# Side-chain substitutions in a nanobody against a SiaC family protein

The target was a SiaC family regulatory phosphoprotein domain-containing protein from Bacteroidota.

Target sequence: MEDLFVQGTDSLPNISFRISGELKITGRALPEDANAFFRPLLDWLRDFSADEINIEFNLDYFNTSVSKQLLDMFKIIEGNPANKVINIKWMYEDGDDEMLESGEIYSEMLKRFHFTFHKYAEIIE

Starting nanobody, numbered sequentially along the chain: QVQLVESGGGLVQAGGSLRLSCAASRRTDDIVITAWFRQAPGKEREFVAKIRWVGGRTTYGDSVKGRFTISRDNAEYLVYLQMDSLKPEDTAVYYCAAAVLPAGRGYEEDFDYWGQGTQVTVSS

Structure prediction before any mutation:
Amino acid sequence: MEDLFVQGTDSLPNISFRISGELKITGRALPEDANAFFRPLLDWLRDFSADEINIEFNLDYFNTSVSKQLLDMFKIIEGNPANKVINIKWMYEDGDDEMLESGEIYSEMLKRFHFTFHKYAEIIE
Amino acid sequence: QVQLVESGGGLVQAGGSLRLSCAASRRTDDIVITAWFRQAPGKEREFVAKIRWVGGRTTYGDSVKGRFTISRDNAEYLVYLQMDSLKPEDTAVYYCAAAVLPAGRGYEEDFDYWGQGTQVTVSS
């Protein structure tokens, strides 16, 4: 199997899933069809395993349909016993209490994940 | 499936208080957030308050901040809305709602389960 890269847009996240276990999701997630967008990501993760998985999660926004897909994605990773250590860096903008709360909720649902929360400064463009 | 049942609604004079309760039909192991919404006649449903079951973090709508308090009883699997300093504009049907996943901005579409509502009427 090969690394999976998806170039993002203003409304779709950048995806960098490496066979080494370094997984990145960055940007903004507002796909018109969340199931269609996430399906190849979930399929890749079903075939994937690594001794140590390091996830960088840096979305500035996602809607409810994406929230359901993200749980499915995390559960695929958690449910594979070949994945020995699962770390996730949950990034959020300073003052984005809803994004921080979302990460805290996922951390309570995903017992095998080691969550760290990383606040970054508000980006004014 | 989870069913939510509201209680505690009624008629009260302006300046008075009411306490609403929300009960789930089964344990809240799946529920991560419980919220209250309200809808006055001819108006859109409005976010009132929400509480996270783990950690107990609360968020309030601007129109009720400082007057309403949301709380939970983990042992009884109940969520309460204490409404103080009630005004006639608080007159509405109050709905309990629950989410089993993180919700984005507290919009009503972010909630998976809804109660049937309880009427609160505040007379002047």

All structures and effects on binding described here were computed, so they are plausible estimates rather than measurements.

1. The first round applied V32Y/R57F/D112Q to the starting nanobody, the initial baseline. V32 in CDR1 had rested on target I105, R57 in CDR2 had formed a salt bridge with target E104, and D112 in CDR3 had grazed target K68. The variant was flagged as probably binding more loosely than the baseline and was dropped. It could not be placed reliably on the target. Losing the R57 charge pair may have mattered, but the three substitutions were not separated.

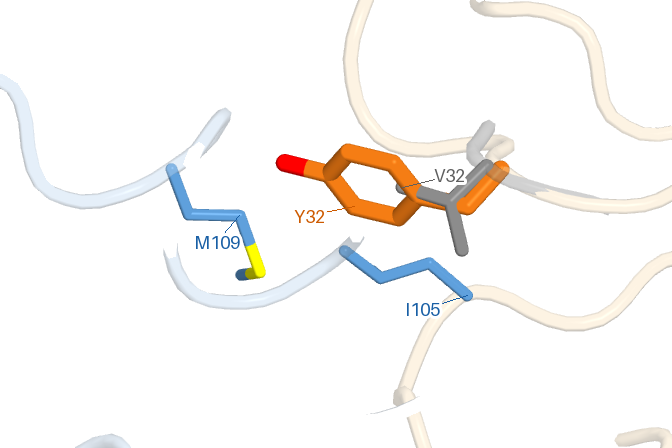
V32Y beside target I105 and M109, with the old side chain gray, the new one orange and target residues blue. Only one of the repeated predictions is pictured each time, with dashes for its possible hydrogen bonds; the text counts only contacts that most of the models share.

2. R105K replaced a CDR3 arginine that lay against target Y61. Predicted binding was essentially unmoved, and the baseline stood. Lysine also lay against Y61, suggesting that either long, flexible side chain could cover the aromatic ring.

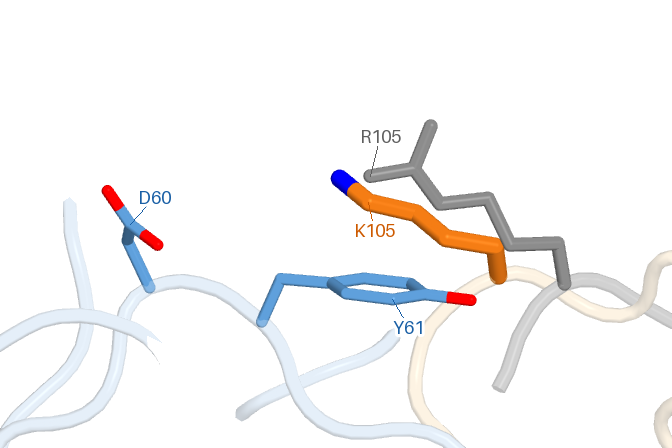
R105K beside target D60 and Y61.

3. V100T altered a CDR3 residue that only brushed target M109. The variant was predicted to bind more strongly and became the baseline. Threonine brushed M109 just as lightly, so the contacts did not explain the gain. It keeps valine's branched shape while adding a hydroxyl, which may have suited the loop or its exposure to water.

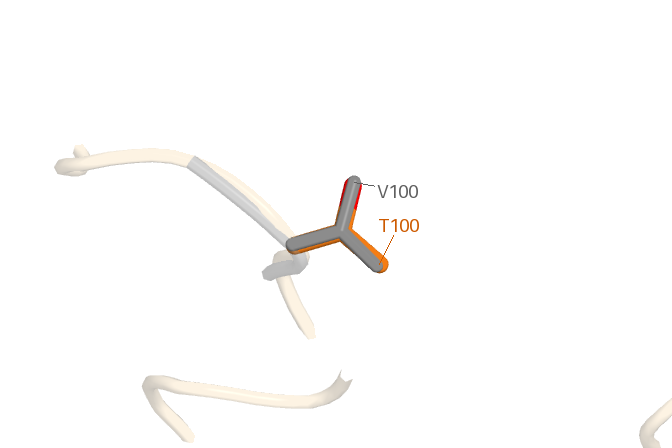
V100T, with no target residue near enough to be drawn.

4. T100K changed the same position, still in marginal contact with target M109. For the nanobody carrying lysine, modelled association was disfavored relative to the baseline, and T100 stayed. No dependable binding arrangement emerged. The position may accommodate compact, branched residues more readily than a long, charged one.

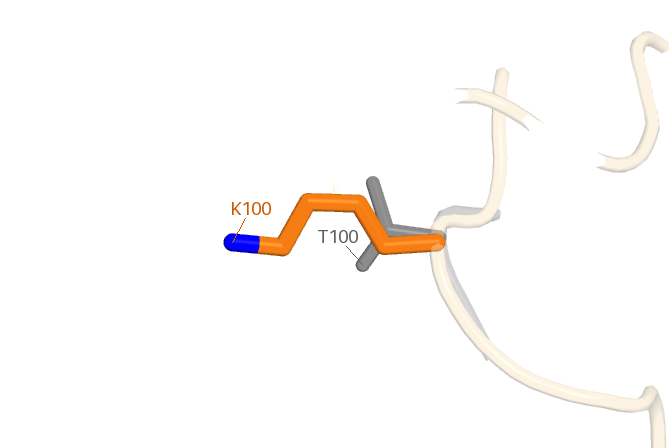
T100K, with no target residue within drawing range.

5. A103G removed the methyl group from a CDR3 residue with no consistent target contact. Its predicted binding was indistinguishable from the baseline, which kept alanine. Glycine grazed target F62 and S102, and nanobody L101 settled against target S67. These additions were perhaps too small to matter, or were offset by greater loop flexibility.

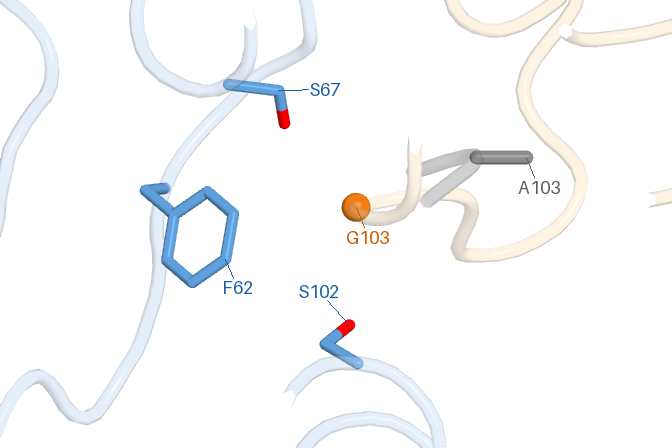
A103G near target F62, S67 and S102.

6. L101F/Y107V/D110N changed three CDR3 residues. L101 had packed against target K68 and L71, Y107 had skimmed target Y61, and D110 had hydrogen-bonded to target T64. Together the substitutions pushed predicted binding downward and were discarded. The modelled complex was too uncertain to show new contacts. A bulky ring against the target helix or a weaker hydrogen bond from a neutral amide could each have contributed.

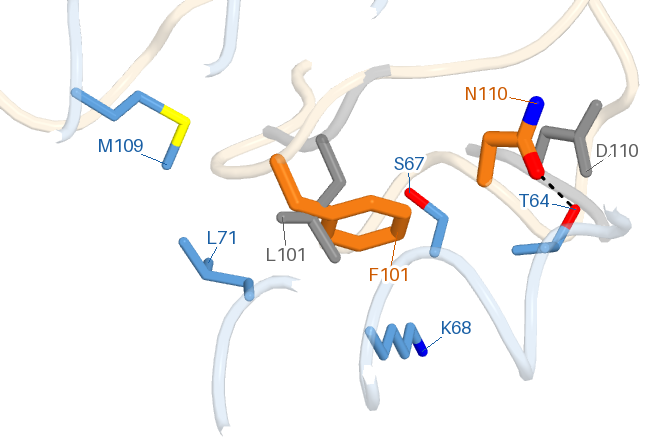
L101F/D110N with target T64, S67, K68, L71 and M109.

7. P102R replaced a CDR3 proline that nestled against target S102, I105 and Y106 while its backbone hydrogen-bonded to target S67. The variant was computed to bind less strongly than the baseline, so proline remained. No trustworthy pose was found. Arginine was probably too large for this snug site between helices, and it would also have removed proline's restraint on the loop.

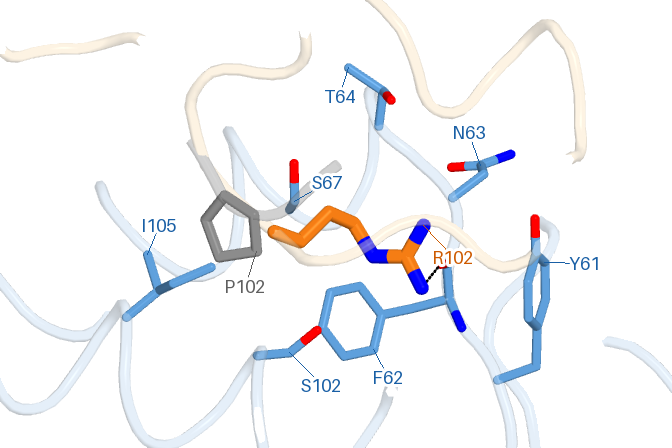
P102R among target residues including F62, S67, S102 and I105.

8. Y107R exchanged the CDR3 tyrosine that lightly touched target Y61. Predicted association was on par with the baseline, and the substitution was not kept. Arginine both packed against Y61 and hydrogen-bonded to it. The cost of immobilizing and partly desolvating a flexible, charged side chain may have cancelled the benefit.

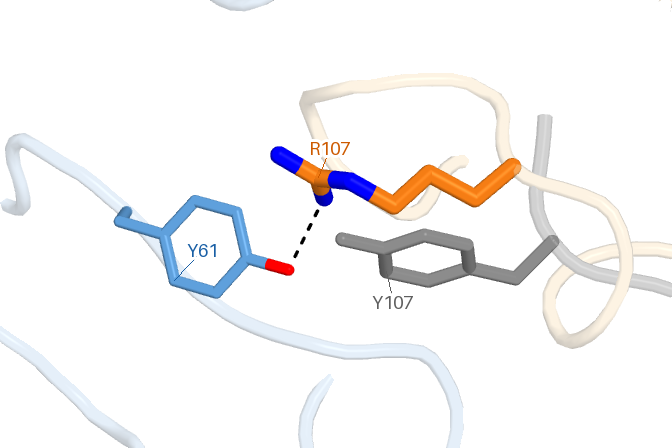
Y107R beside target Y61.

9. K50E reversed the charge of a CDR2 lysine that formed a salt bridge with target E98. The prediction flagged it as much looser than the baseline, and it was rejected. The nanobody no longer had a well-defined position on the target. Glutamate presumably turned attraction into repulsion beside the acidic target residues E98 and E101.

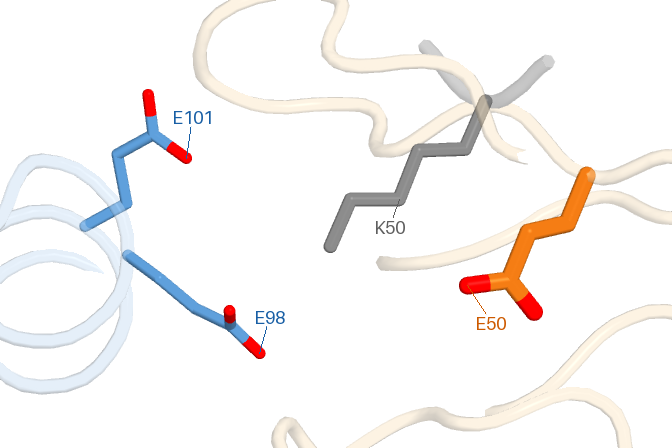
K50E near target E98 and E101.

10. R52A/W53T/G104S spanned two loops. In CDR2, R52 had lain against target E101, E104 and I105 and formed salt bridges with E104 and E108, whereas W53 had made no lasting contact. G104 in CDR3 had brushed target T64 and E98. The combination pushed predicted binding sharply upward and became the baseline. A52 retained only the E101 contact, T53 still had no steady partner, and S104 touched the target as lightly as glycine had. Nanobody V54 gained packing against target E104 and I105, as did nanobody A103 against target F62, while nanobody L101 left target L71. Removing bulk may have let the loops seat better, outweighing the lost salt bridges, although no single substitution could be credited.

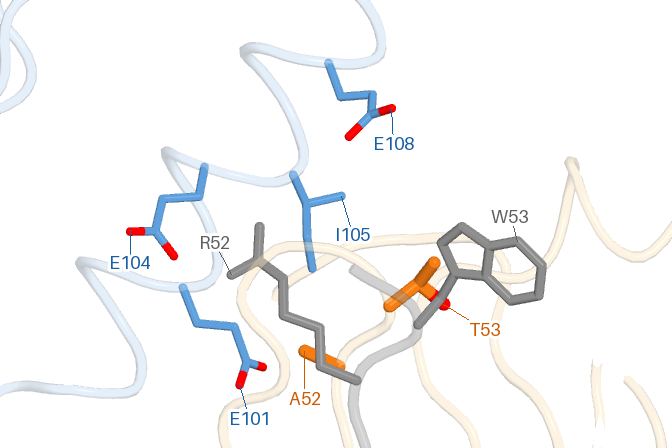
R52A/W53T with target E101, E104, I105 and E108.

11. S104A removed the hydroxyl from the new CDR3 serine, which grazed target T64 and E98. The variant was expected to bind more strongly than the baseline and replaced it. Alanine made the same faint contacts, but its neighbor R105 gained a hydrogen bond to the backbone of target F62. The benefit was therefore plausibly indirect, arising from the shape of the loop.

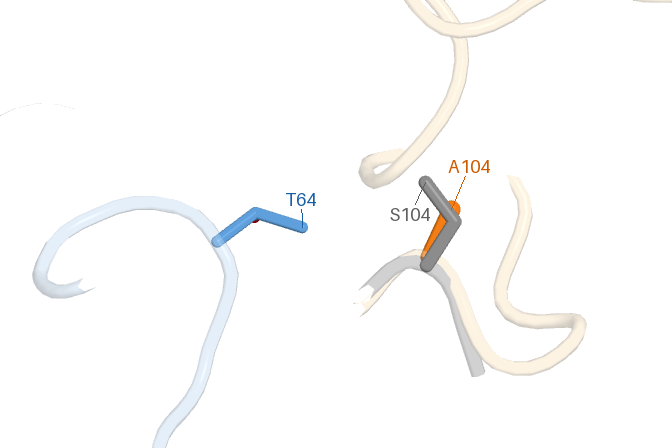
S104A beside target T64.

12. K50R/V54P/A103Q altered three contacting residues. K50 had paired with target E98 and E101, and V54 had rested on target E104, I105 and E108. A103 had packed against target F62, with a backbone hydrogen bond to target S102. Modelled association was strongly disfavored relative to the baseline, which was retained. R50 paired only with E101, P54 kept valine's partners, and Q103 reached additionally to target N63 and S67. Nanobody R105 gained a salt bridge with target E101 but left Y61, nanobody R57 left target L100, and nanobody P102 lost its hydrogen bond to target S67. The new contacts apparently displaced more useful ones, though the responsible substitution was not isolated.

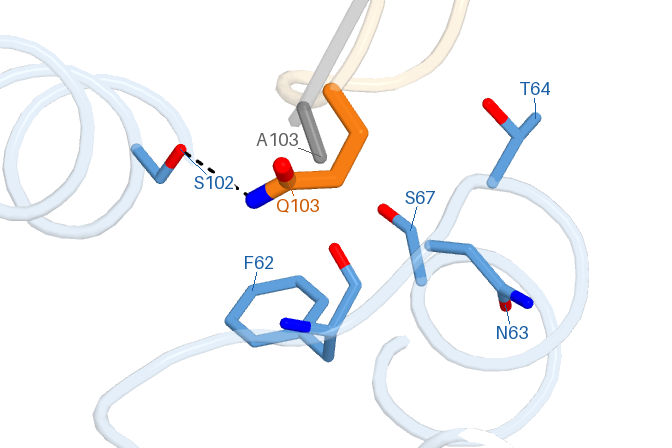
A103Q with target F62, N63, T64, S67 and S102.

13. A103F/A104G/F111Y lay entirely in CDR3. A103 had engaged target F62 and S102, A104 had skimmed target T64 and E98, and F111 had lacked a regular partner. The variant was flagged as probably far looser than the baseline and was set aside. F103 and G104 made only glancing contacts, and Y111 made no steady one. Nanobody R105 lost its packing on target Y61 and its bond to F62, while nanobody L101 traded target S67 for L71. A large ring beside a flexible glycine may have unseated the loop.

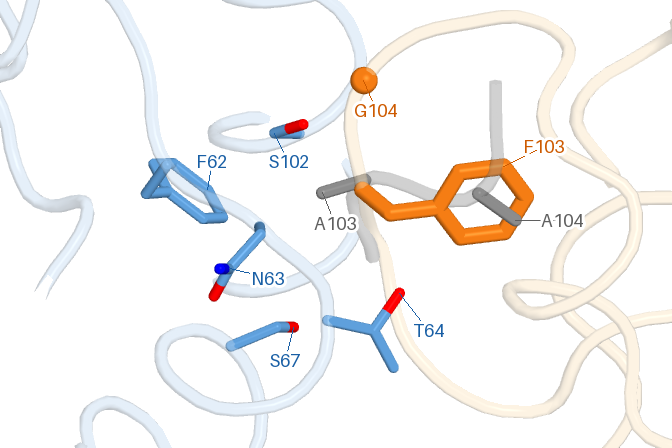
A103F/A104G with target F62, N63, T64, S67 and S102.

14. G55R/A103S/A104S changed a CDR2 glycine without stable contacts, the alanine against target F62 and S102, and the alanine grazing target T64 and E98. Predicted binding moved downward, and the baseline held. R55 lay against target E104, and S103 kept the backbone bond to S102 but lost the F62 packing. Nanobody S104 met target Y61 and hydrogen-bonded to the F62 backbone, while nanobody R105 lost its own bond there. Given round 11, the return to serine at 104 probably contributed to the decline.

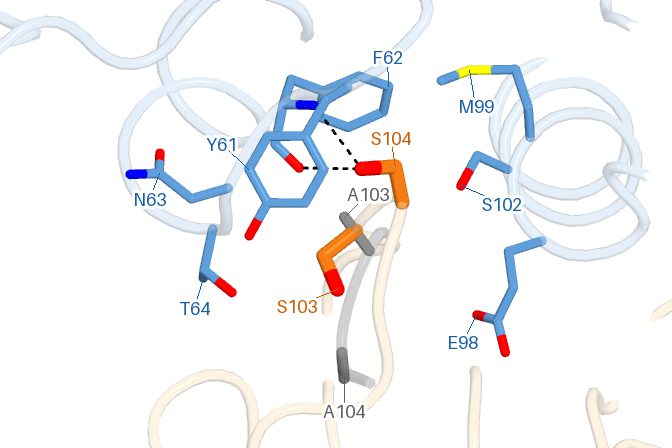
A103S/A104S among target residues including Y61, F62, T64, E98 and S102.

15. G55R was then made alone, at the glycine with no steady target partner. The variant was predicted to bind about as strongly as the baseline and was not adopted. R55 packed against target E104 and formed a salt bridge with it, and nanobody L101 regained target L71. An exposed charge pair may have offered little over solvation by water. This result pointed to the serines as the likelier cause of the loss in round 14.

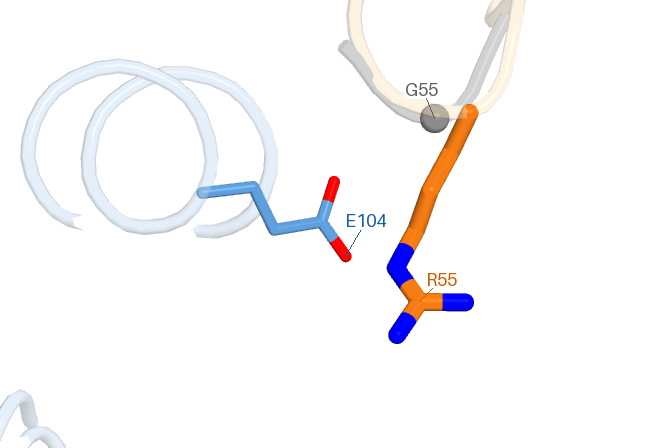
G55R beside target E104.

16. R105P replaced the CDR3 arginine that now lay against target Y61 and E98 and hydrogen-bonded to the F62 backbone. Computed association was disfavored relative to the baseline, so arginine stayed. Proline kept only the E98 contact. Nanobody V54 and A103 lost their packing on target I105 and F62, respectively, and nanobody P102 lost its bond to target S67. Unlike lysine, proline probably lacked the reach for Y61 and distorted the loop.

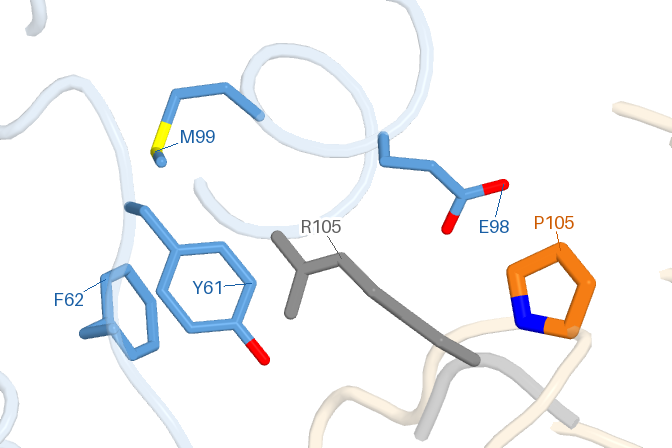
R105P with target Y61, F62, E98 and M99.

The best design came from round 11. It carried R52A/W53T/V100T/G104A, had a confidently modelled interface and was predicted to bind far better than the starting nanobody.

Final sequence: QVQLVESGGGLVQAGGSLRLSCAASRRTDDIVITAWFRQAPGKEREFVAKIATVGGRTTYGDSVKGRFTISRDNAEYLVYLQMDSLKPEDTAVYYCAAATLPAARGYEEDFDYWGQGTQVTVSS

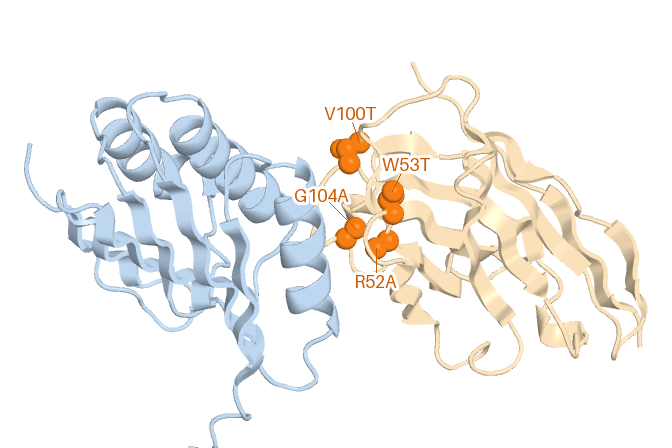
The final complex, with the target pale blue, the nanobody pale orange and side chains differing from the start as orange spheres.

Overall, the predictions favored a binder that met the target's acidic helix with selectively placed positive charge: K50 against target E98 and E101, and R57 against target E104, supported by a hydrogen bond from T59 to target E98. The nanobody's aliphatic V32, I33 and V54 covered target I105. In CDR3, the favored arrangement put L101 against target S67 and K68, the rigid P102 against target S102, I105 and Y106, a long side chain at 105 along target Y61, and D110 beside target T64.

Around these contacts, the predictions favored compact nanobody residues: threonine at 100, alanine or glycine at 103, alanine at 104 and, as part of a combined change, A52 and T53. They disfavored an acid at 50, long basic side chains at 100 or 102, proline at 105, and combinations that put bulk at 101 or 103. Extra polar contacts from positions 55 and 107 brought no predicted gain, suggesting that the fit of the loops mattered more to this target than additional bonds.